Designing a minibinder against a Nitrospirota response regulatory domain-containing protein

Target sequence: MKKIKVLIVEEYEGIIQVFRRLLRTAPEIEIVWEARTSMEALMALEALRPDVILFNSPASWRQAMKTWKELKIQAPGTALLVLTGPENPIQVRQAKTLAVTFLAQEEMVRTLVPTIRNLIESSSMEKCSP

Starting binder: MKVEEFLEILAEPVSARELVELLREVIRRFGRRSKGSRRGRSAKRTAESLEKEFGRTDNRDEQKRLLLALVVIVEIDEEEEEEEEQ

Here is the predicted structure of the unmutated complex.
């Protein structure tokens, strides 16, 4: 049975528990780690090799961009899913260069699992060589 | 107030005072829905953790994130109850 490996980055235990409950509805999704900081997530990438990293709302956009750039360097095959969105056109352009997927927190009950599934399906299709 | 209304309000900028008022309303709503089931008790524990974490920070962005998670656990709990009542 193939599992979609998800690494959660979230400092609040209560929010992590909400993620666990949402993802429990999809038996093919496995939470491989619950990192409390971006640094912990970066340190675990080689060992855990997640398919998706789920970030909840970054403290600052500038710091988030630095982290996302480092993740794409260390784990270019790992999809980045962020539970917030860019707030202006400059941020939209910056995020687009890193291929980060955004999901509105207020919609996550309906959309979190389908979005994760779509990210993995899209990645498989993109691996097709000419 | 319906879950969708909470989510709509939280999708826009809100003051610290509004966040506290919304927290109280969500807690009152969730308390009225207590069912005693195993899933309901687990959801209640998660909600209590979120409320405690909300009270420990003064950062508005963190408070909003915690409150959004609280509204989400209420929504999940409501959907699970509807499925059980079929």
């Amino acid at each position: 049975m193939k599992k979609i490996k998800v690494l959660i980055v979230e400092e609040y235990e209560g929010i992590i528990q909400v993620f666990r409950r949402l993802l429990r509805t999809a038996p093919e999704i496995e939470i491989v780690w619950e990192a409390r900081t971006s640094m912990e997530a970066l340190m675990a990438l080689e060992a855990l090799r997640p398919d998706v990293i789920l970030f909840n709302s970054p403290a600052s956009w500038r710091q988030a961009m630095k982290t996302w750039k480092e993740l794409k360097i260390q784990a270019p095959g790992t999809a980045l899913l962020v539970l917030t969105g860019p707030e202006n056109p400059i941020q939209v352009r910056q995020a687009k260069t890193l291929a980060v997927t955004f999901l509105a927190q207020e919609e996550m009950v309906r959309t979190l699992v389908p979005t994760i599934r779509n990210l993995i399906e899209s990645s498989s299709m993109e691996k097709c060589s000419p | 107030m319906k879950v969708e209304e909470f989510l709509e309000i939280l999708a826009e900028p809100v003051s610290a005072r509004e966040l506290v008022e919304l927290l109280r309303e969500v807690i009152r709503r969730f308390g009225r829905r207590s069912k005693g089931s195993r899933r309901g008790r687990s959801a209640k524990r998660t909600a209590e953790s979120l409320e405690k974490e909300f009270g420990r920070t003064d950062n508005r962005d963190e408070q909003k994130r915690l409150l959004l998670a609280l509204v989400v656990i209420v929504e999940i709990d409501e959907e699970e109850e509807e499925e059980e009542e079929q």

All structures and outcomes described here were computed by a prediction model, not measured.

1. A69L had a strongly negative predicted binding outlook. Ala69, in the binder's fourth helix, only grazed the target's Ile15 and Val18, and with leucine there the model could not place the binder reliably. The larger side chain probably had no room against this hydrophobic surface. The starting design remained the incumbent, the best design so far.

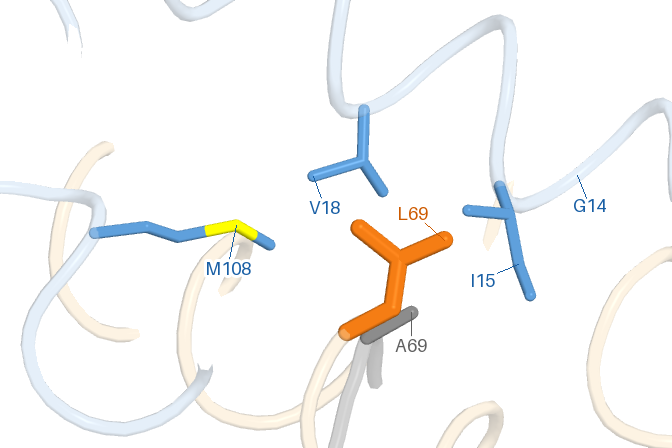
A69L overlaid on the earlier pose, with the old side chain in gray, the new one in orange and target Gly14, Ile15, Val18 and Met108 in blue. Only one of the repeated predictions is pictured each time, with dashes for its possible hydrogen bonds; only those that persist from model to model count as bonds in the text.

2. The predicted outcome of E80R was a loss of binding. Glu80, farther along the fourth helix, formed a salt bridge with the target's Arg21, whereas arginine made no lasting contact. Reversing the charge removed an attraction, which plausibly explains the loss. Glu80 stayed.

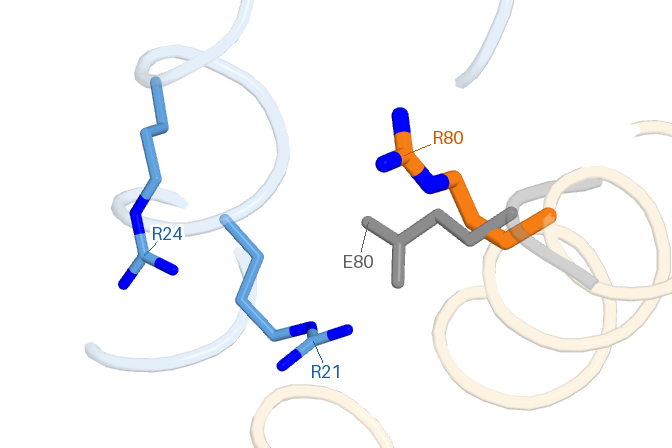
E80R with target Arg21 and Arg24.

3. Taken on its own, T57L appeared in the prediction to disfavor binding strongly. Thr57 lay in the loop between the binder's third and fourth helices and just brushed the target's Tyr12. The leucine variant had no dependable docked structure. So faint a contact hardly explains this, though the loop may need a small polar residue to keep its shape. The substitution was dropped.

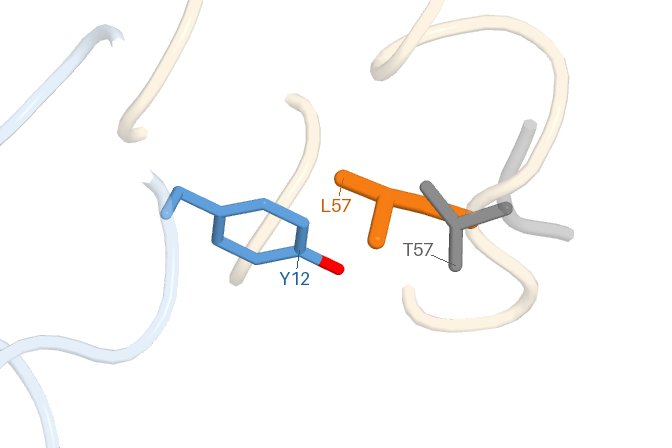
T57L overlaid on the earlier pose, with target Tyr12.

4. For L66Q, the computed call was much weaker binding than the incumbent's. Leu66 of the fourth helix rested against the target's Tyr12 and Ile15, and glutamine left the binder's position uncertain. A polar amide is costly to bury between aromatic and aliphatic side chains, so this site probably needs a hydrophobic residue. Leu66 was retained.

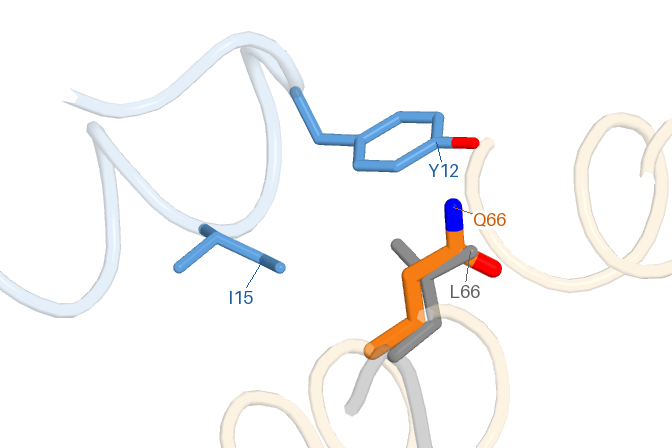
L66Q overlaid on the earlier pose, with target Tyr12 and Ile15.

5. From what the model said, E62D likely enhanced binding. Glu62, early in the fourth helix, lay against the target's Tyr12 and hydrogen-bonded to it, while sitting near the like charge of the target's Glu11. Aspartate did all the same things, so the contacts do not explain the gain, although the shorter side chain may have fitted more comfortably. This variant became the incumbent.

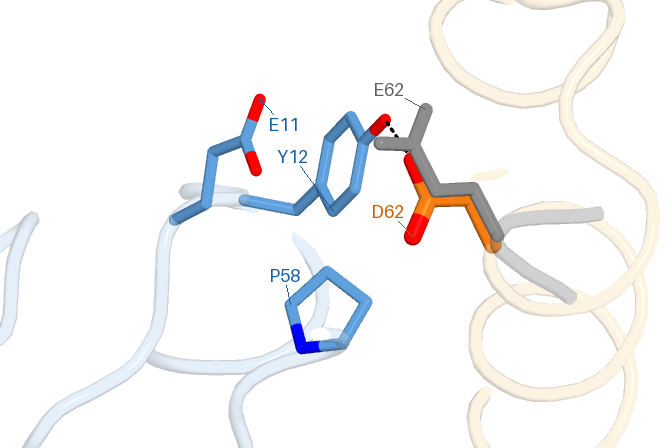
E62D with target Glu11, Tyr12 and Pro58.

6. S42E had a neutral predicted binding outlook. Ser42, in the binder's third helix, made only a glancing contact with the target's Arg21, while glutamate formed a salt bridge with the target's Arg24. Exposed ion pairs often return little more than they cost in lost hydration and mobility, which may have been the case here. The incumbent stood.

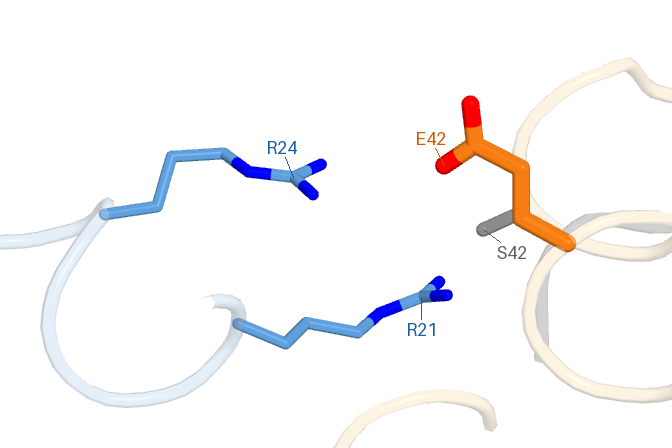
S42E with target Arg21 and Arg24.

7. The expected outcome of D62N was no real change in binding. Asparagine preserved the hydrogen bond and packing with the target's Tyr12 and removed the like charge near its Glu11. Elsewhere, binder Thr46 gained contact with target Gly14, but binder Glu53 lost its hydrogen bonds to the backbone of target Glu13 and Gly14. Either these changes offset each other or the repulsion had mattered little. Asp62 was kept.

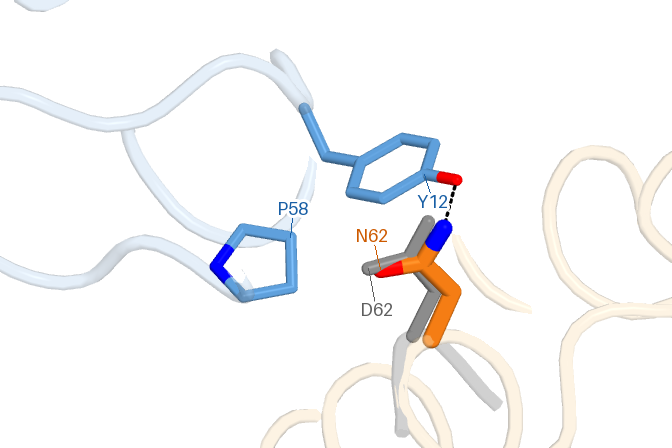
D62N with target Tyr12 and Pro58.

8. By itself, E75P appeared in the model to disfavor binding heavily. In the incumbent, Glu75 lay against the target's Val109 and paired with its Arg110. Proline held neither contact, and the backbone hydrogen bond between binder Arg39 and target Arg21 also disappeared. Proline cannot donate a helical hydrogen bond, so distortion of the fourth helix may have added to the damage. The substitution was discarded.

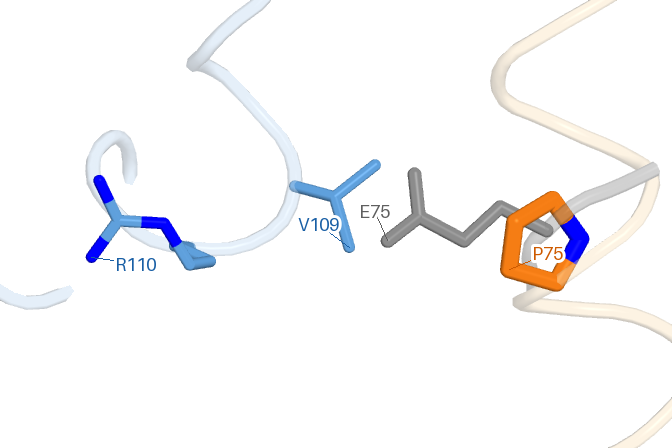
E75P with target Val109 and Arg110.

9. For D62T, the predicted verdict was weaker binding. Threonine still touched the target's Tyr12 but no longer hydrogen-bonded to it, and binder Glu53 again lost its hold on the target backbone. New salt bridges, from binder Glu4 to target Arg110 and binder Asp77 to target Arg21, did not compensate, nor did contact between binder Thr46 and target Gly14. Since asparagine had disturbed Glu53 without penalty, the missing bond to Tyr12 or threonine's branched shape was the likelier cause. Asp62 remained.

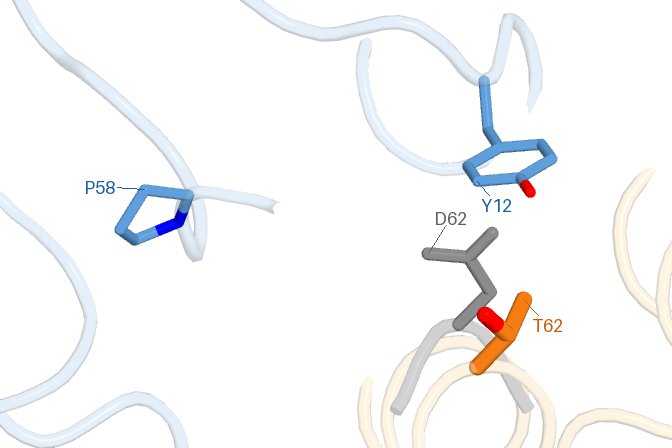
D62T with target Tyr12 and Pro58.

10. According to the model, E80A likely diminished binding. Alanine gave up the salt bridge with the target's Arg21 and put nothing in its place, although binder Thr46 gained a hydrogen bond to target Gln17. This suggested that losing the acid was harmful even without the opposite charge introduced in step 2. The incumbent was unchanged.

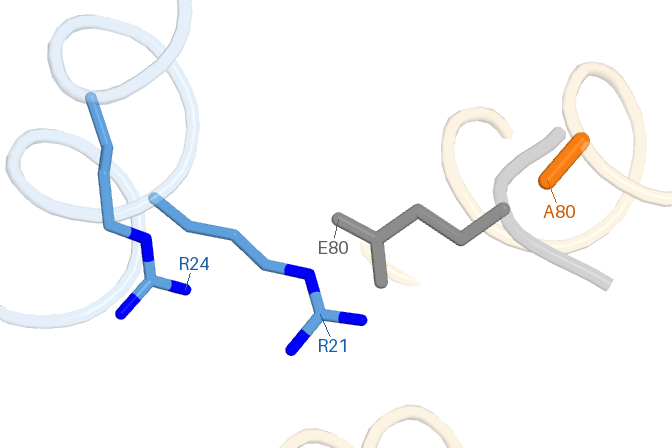
E80A with target Arg21 and Arg24.

11. D62H had a negative predicted binding outlook. Histidine kept both the hydrogen bond and the packing with the target's Tyr12 and shed the like charge near its Glu11, so the contacts do not account for the loss. Alongside the results for glutamate, asparagine and threonine, it suggested a preference for a side chain of aspartate's size and shape. Asp62 stayed.

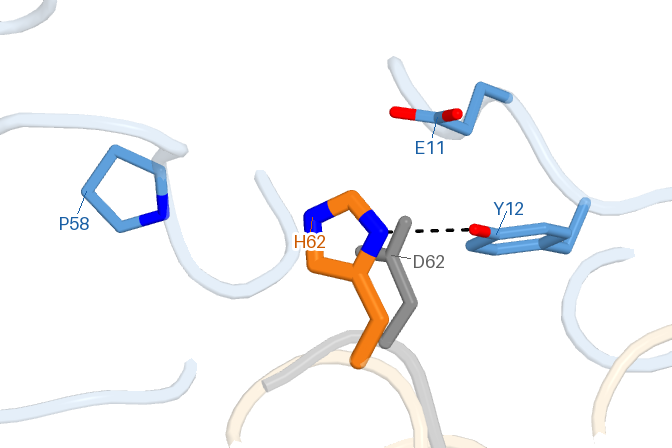
D62H with target Glu11, Tyr12 and Pro58.

12. The modelled outcome of T57R was a large loss of binding. The slight contact between the binder's loop threonine and the target's Tyr12 gave way to a complex the model could not settle. A hydrophobic and a charged replacement had now fared alike, pointing to their shared bulk or to a structural role for threonine. Thr57 was retained.

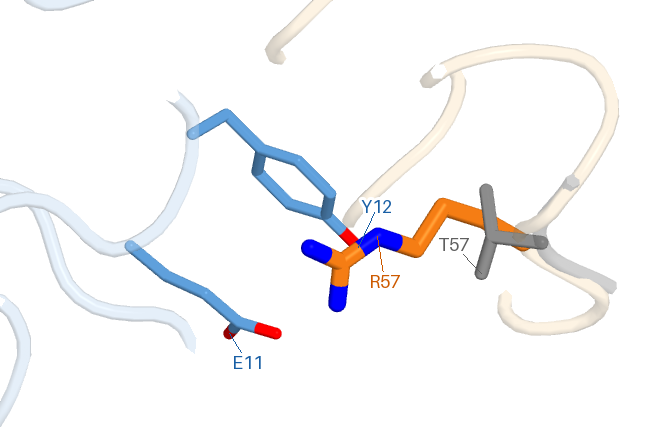
T57R overlaid on the earlier pose, with target Glu11 and Tyr12.

13. Taken alone, E80P appeared in the prediction to disfavor binding. The salt bridge to the target's Arg21 vanished, and binder Arg39 and Ile76 also lost touch with that arginine, while binder Ser42 gained hydrogen bonds to it. Arginine, alanine and proline had all fallen short at position 80, so the missing carboxylate was the simplest explanation. Glu80 stayed.

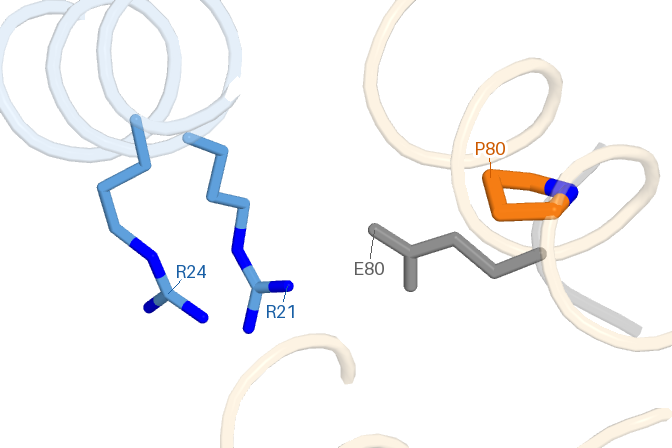
E80P with target Arg21 and Arg24.

14. For E53L, the computed call was greatly weakened binding. Glu53, in the binder's third helix, lay against the target's Tyr12 and hydrogen-bonded to the backbone of its Glu13 and Gly14. With leucine, no reliable arrangement emerged. Those target residues begin a helix, where free backbone NH groups welcome a carboxylate, and leucine cannot accept their hydrogen bonds. The bonds had lapsed harmlessly in step 7, however, so their loss may not be the whole reason. The substitution was dropped.

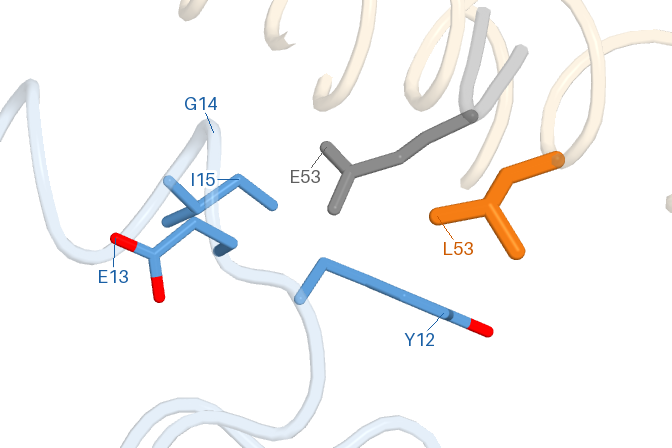
E53L with target Tyr12, Glu13, Gly14 and Ile15.

15. From what the model said, R65K likely had no real effect on binding. Arg65 of the fourth helix formed a salt bridge with the target's Glu10, hydrogen-bonded to the backbone of its Asn56, and touched its Tyr12, Ile15, Asn56, Pro58 and Gln105. Lysine kept only the salt bridge and the packing against Tyr12 and Ile15, which suggested that these were the important parts. With nothing gained, Arg65 stayed.

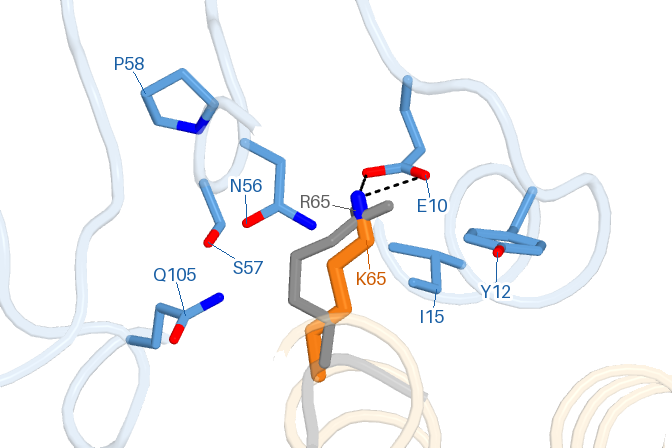
R65K with target Glu10, Tyr12, Ile15, Asn56, Ser57, Pro58 and Gln105.

16. V72L had a neutral predicted binding outlook. Val72, midway along the fourth helix, nestled against the target's Val18, Met108 and Val109, and leucine kept Met108 and Val109. Binder Ile73 lost contact with target Arg21, while binder Ile76 gained contact with target Val109 and binder Thr46 hydrogen-bonded to target Gln17. The hydrophobic patch seemed to absorb the extra bulk through small adjustments. The incumbent stood.

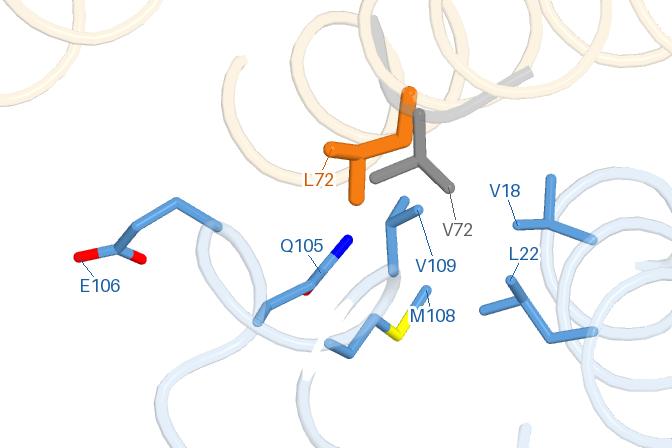
V72L with target Val18, Leu22, Gln105, Glu106, Met108 and Val109.

17. The predicted outcome of R65I was a severe loss of binding. Without the arginine that had reached past the target's Tyr12 and Ile15 to its Glu10, the model found no convincing placement. Isoleucine is short, branched and uncharged, and lysine had been tolerated, so the site probably requires a long side chain with a positive tip. Arg65 was kept.

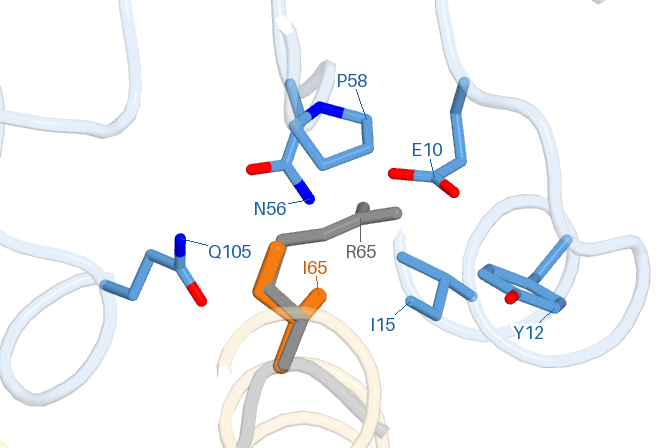
R65I overlaid on the earlier pose, with target Glu10, Tyr12, Ile15, Asn56, Pro58 and Gln105.

18. On its own, S49G appeared binding-neutral in the model. Ser49, in the third helix, only skimmed the target's Gly14, and glycine made no persistent contact. Binder Thr46 also lost its packing against target Gln17. Neither contact seemed to contribute much, and the substitution was not adopted.

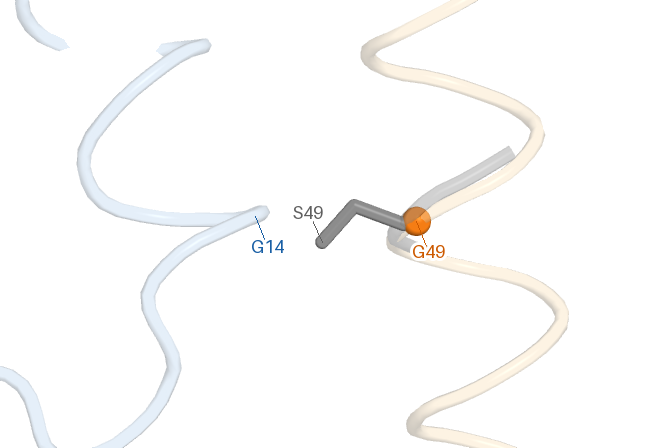
S49G with target Gly14.

19. For K64Q, the predicted verdict was improved binding. Neither lysine nor glutamine at this position in the fourth helix kept contact with the target, so direct contacts do not explain the gain. Removing a positive charge next to binder Arg65 may have steadied the helix, but that is conjecture. This variant became the incumbent.

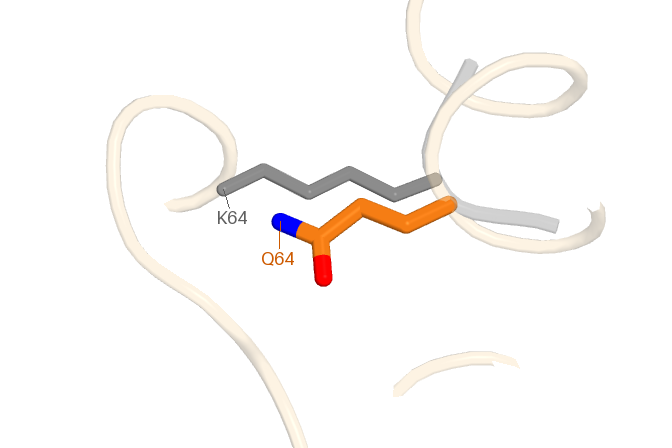
K64Q, with no target residue near enough to be drawn.

The best design overall carried E62D/K64Q. It had a confidently modelled interface and was predicted to bind far better than the starting design.

Final binder: MKVEEFLEILAEPVSARELVELLREVIRRFGRRSKGSRRGRSAKRTAESLEKEFGRTDNRDDQQRLLLALVVIVEIDEEEEEEEEQ

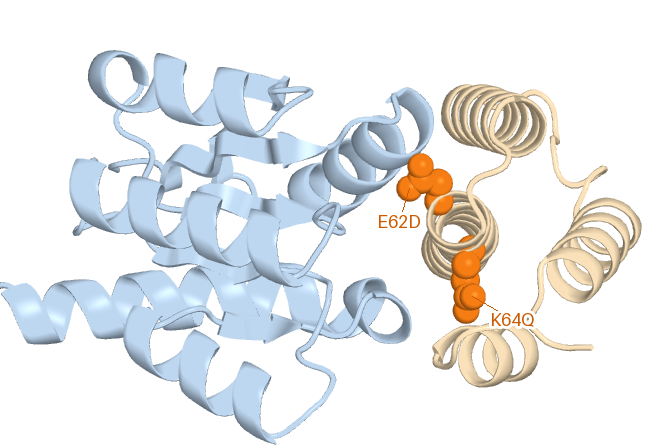
The final complex, with the target in pale blue, the binder in pale orange and the side chains that differ from the start as orange spheres.

Against this target, the predictions favor a hydrophobic helical face flanked by well-placed polar groups. Binder Leu66 covers the target's Tyr12 and Ile15, position 69 does best left small, and either valine or leucine at 72 suits the patch around the target's Met108. Binder Leu50, Leu68, Ile73 and Ile76 extend the packing, though none was varied. On the polar side, the predictions favor arginine or lysine at 65 for the target's Glu10, glutamate at 53 for the helix start at its Glu13 and Gly14, aspartate or asparagine at 62 for its Tyr12, and glutamate at 80 for its Arg21. They also prefer glutamine to lysine at 64, away from the interface.

The predictions argue against bulkier residues at binder positions 57 and 69, a polar residue at 66, a hydrophobic replacement at 53 or 65, threonine or histidine at 62, proline in the fourth helix, and any loss of the acid at 80. Positions 42 and 49 tolerated change, but even a new salt bridge from 42 brought no predicted benefit.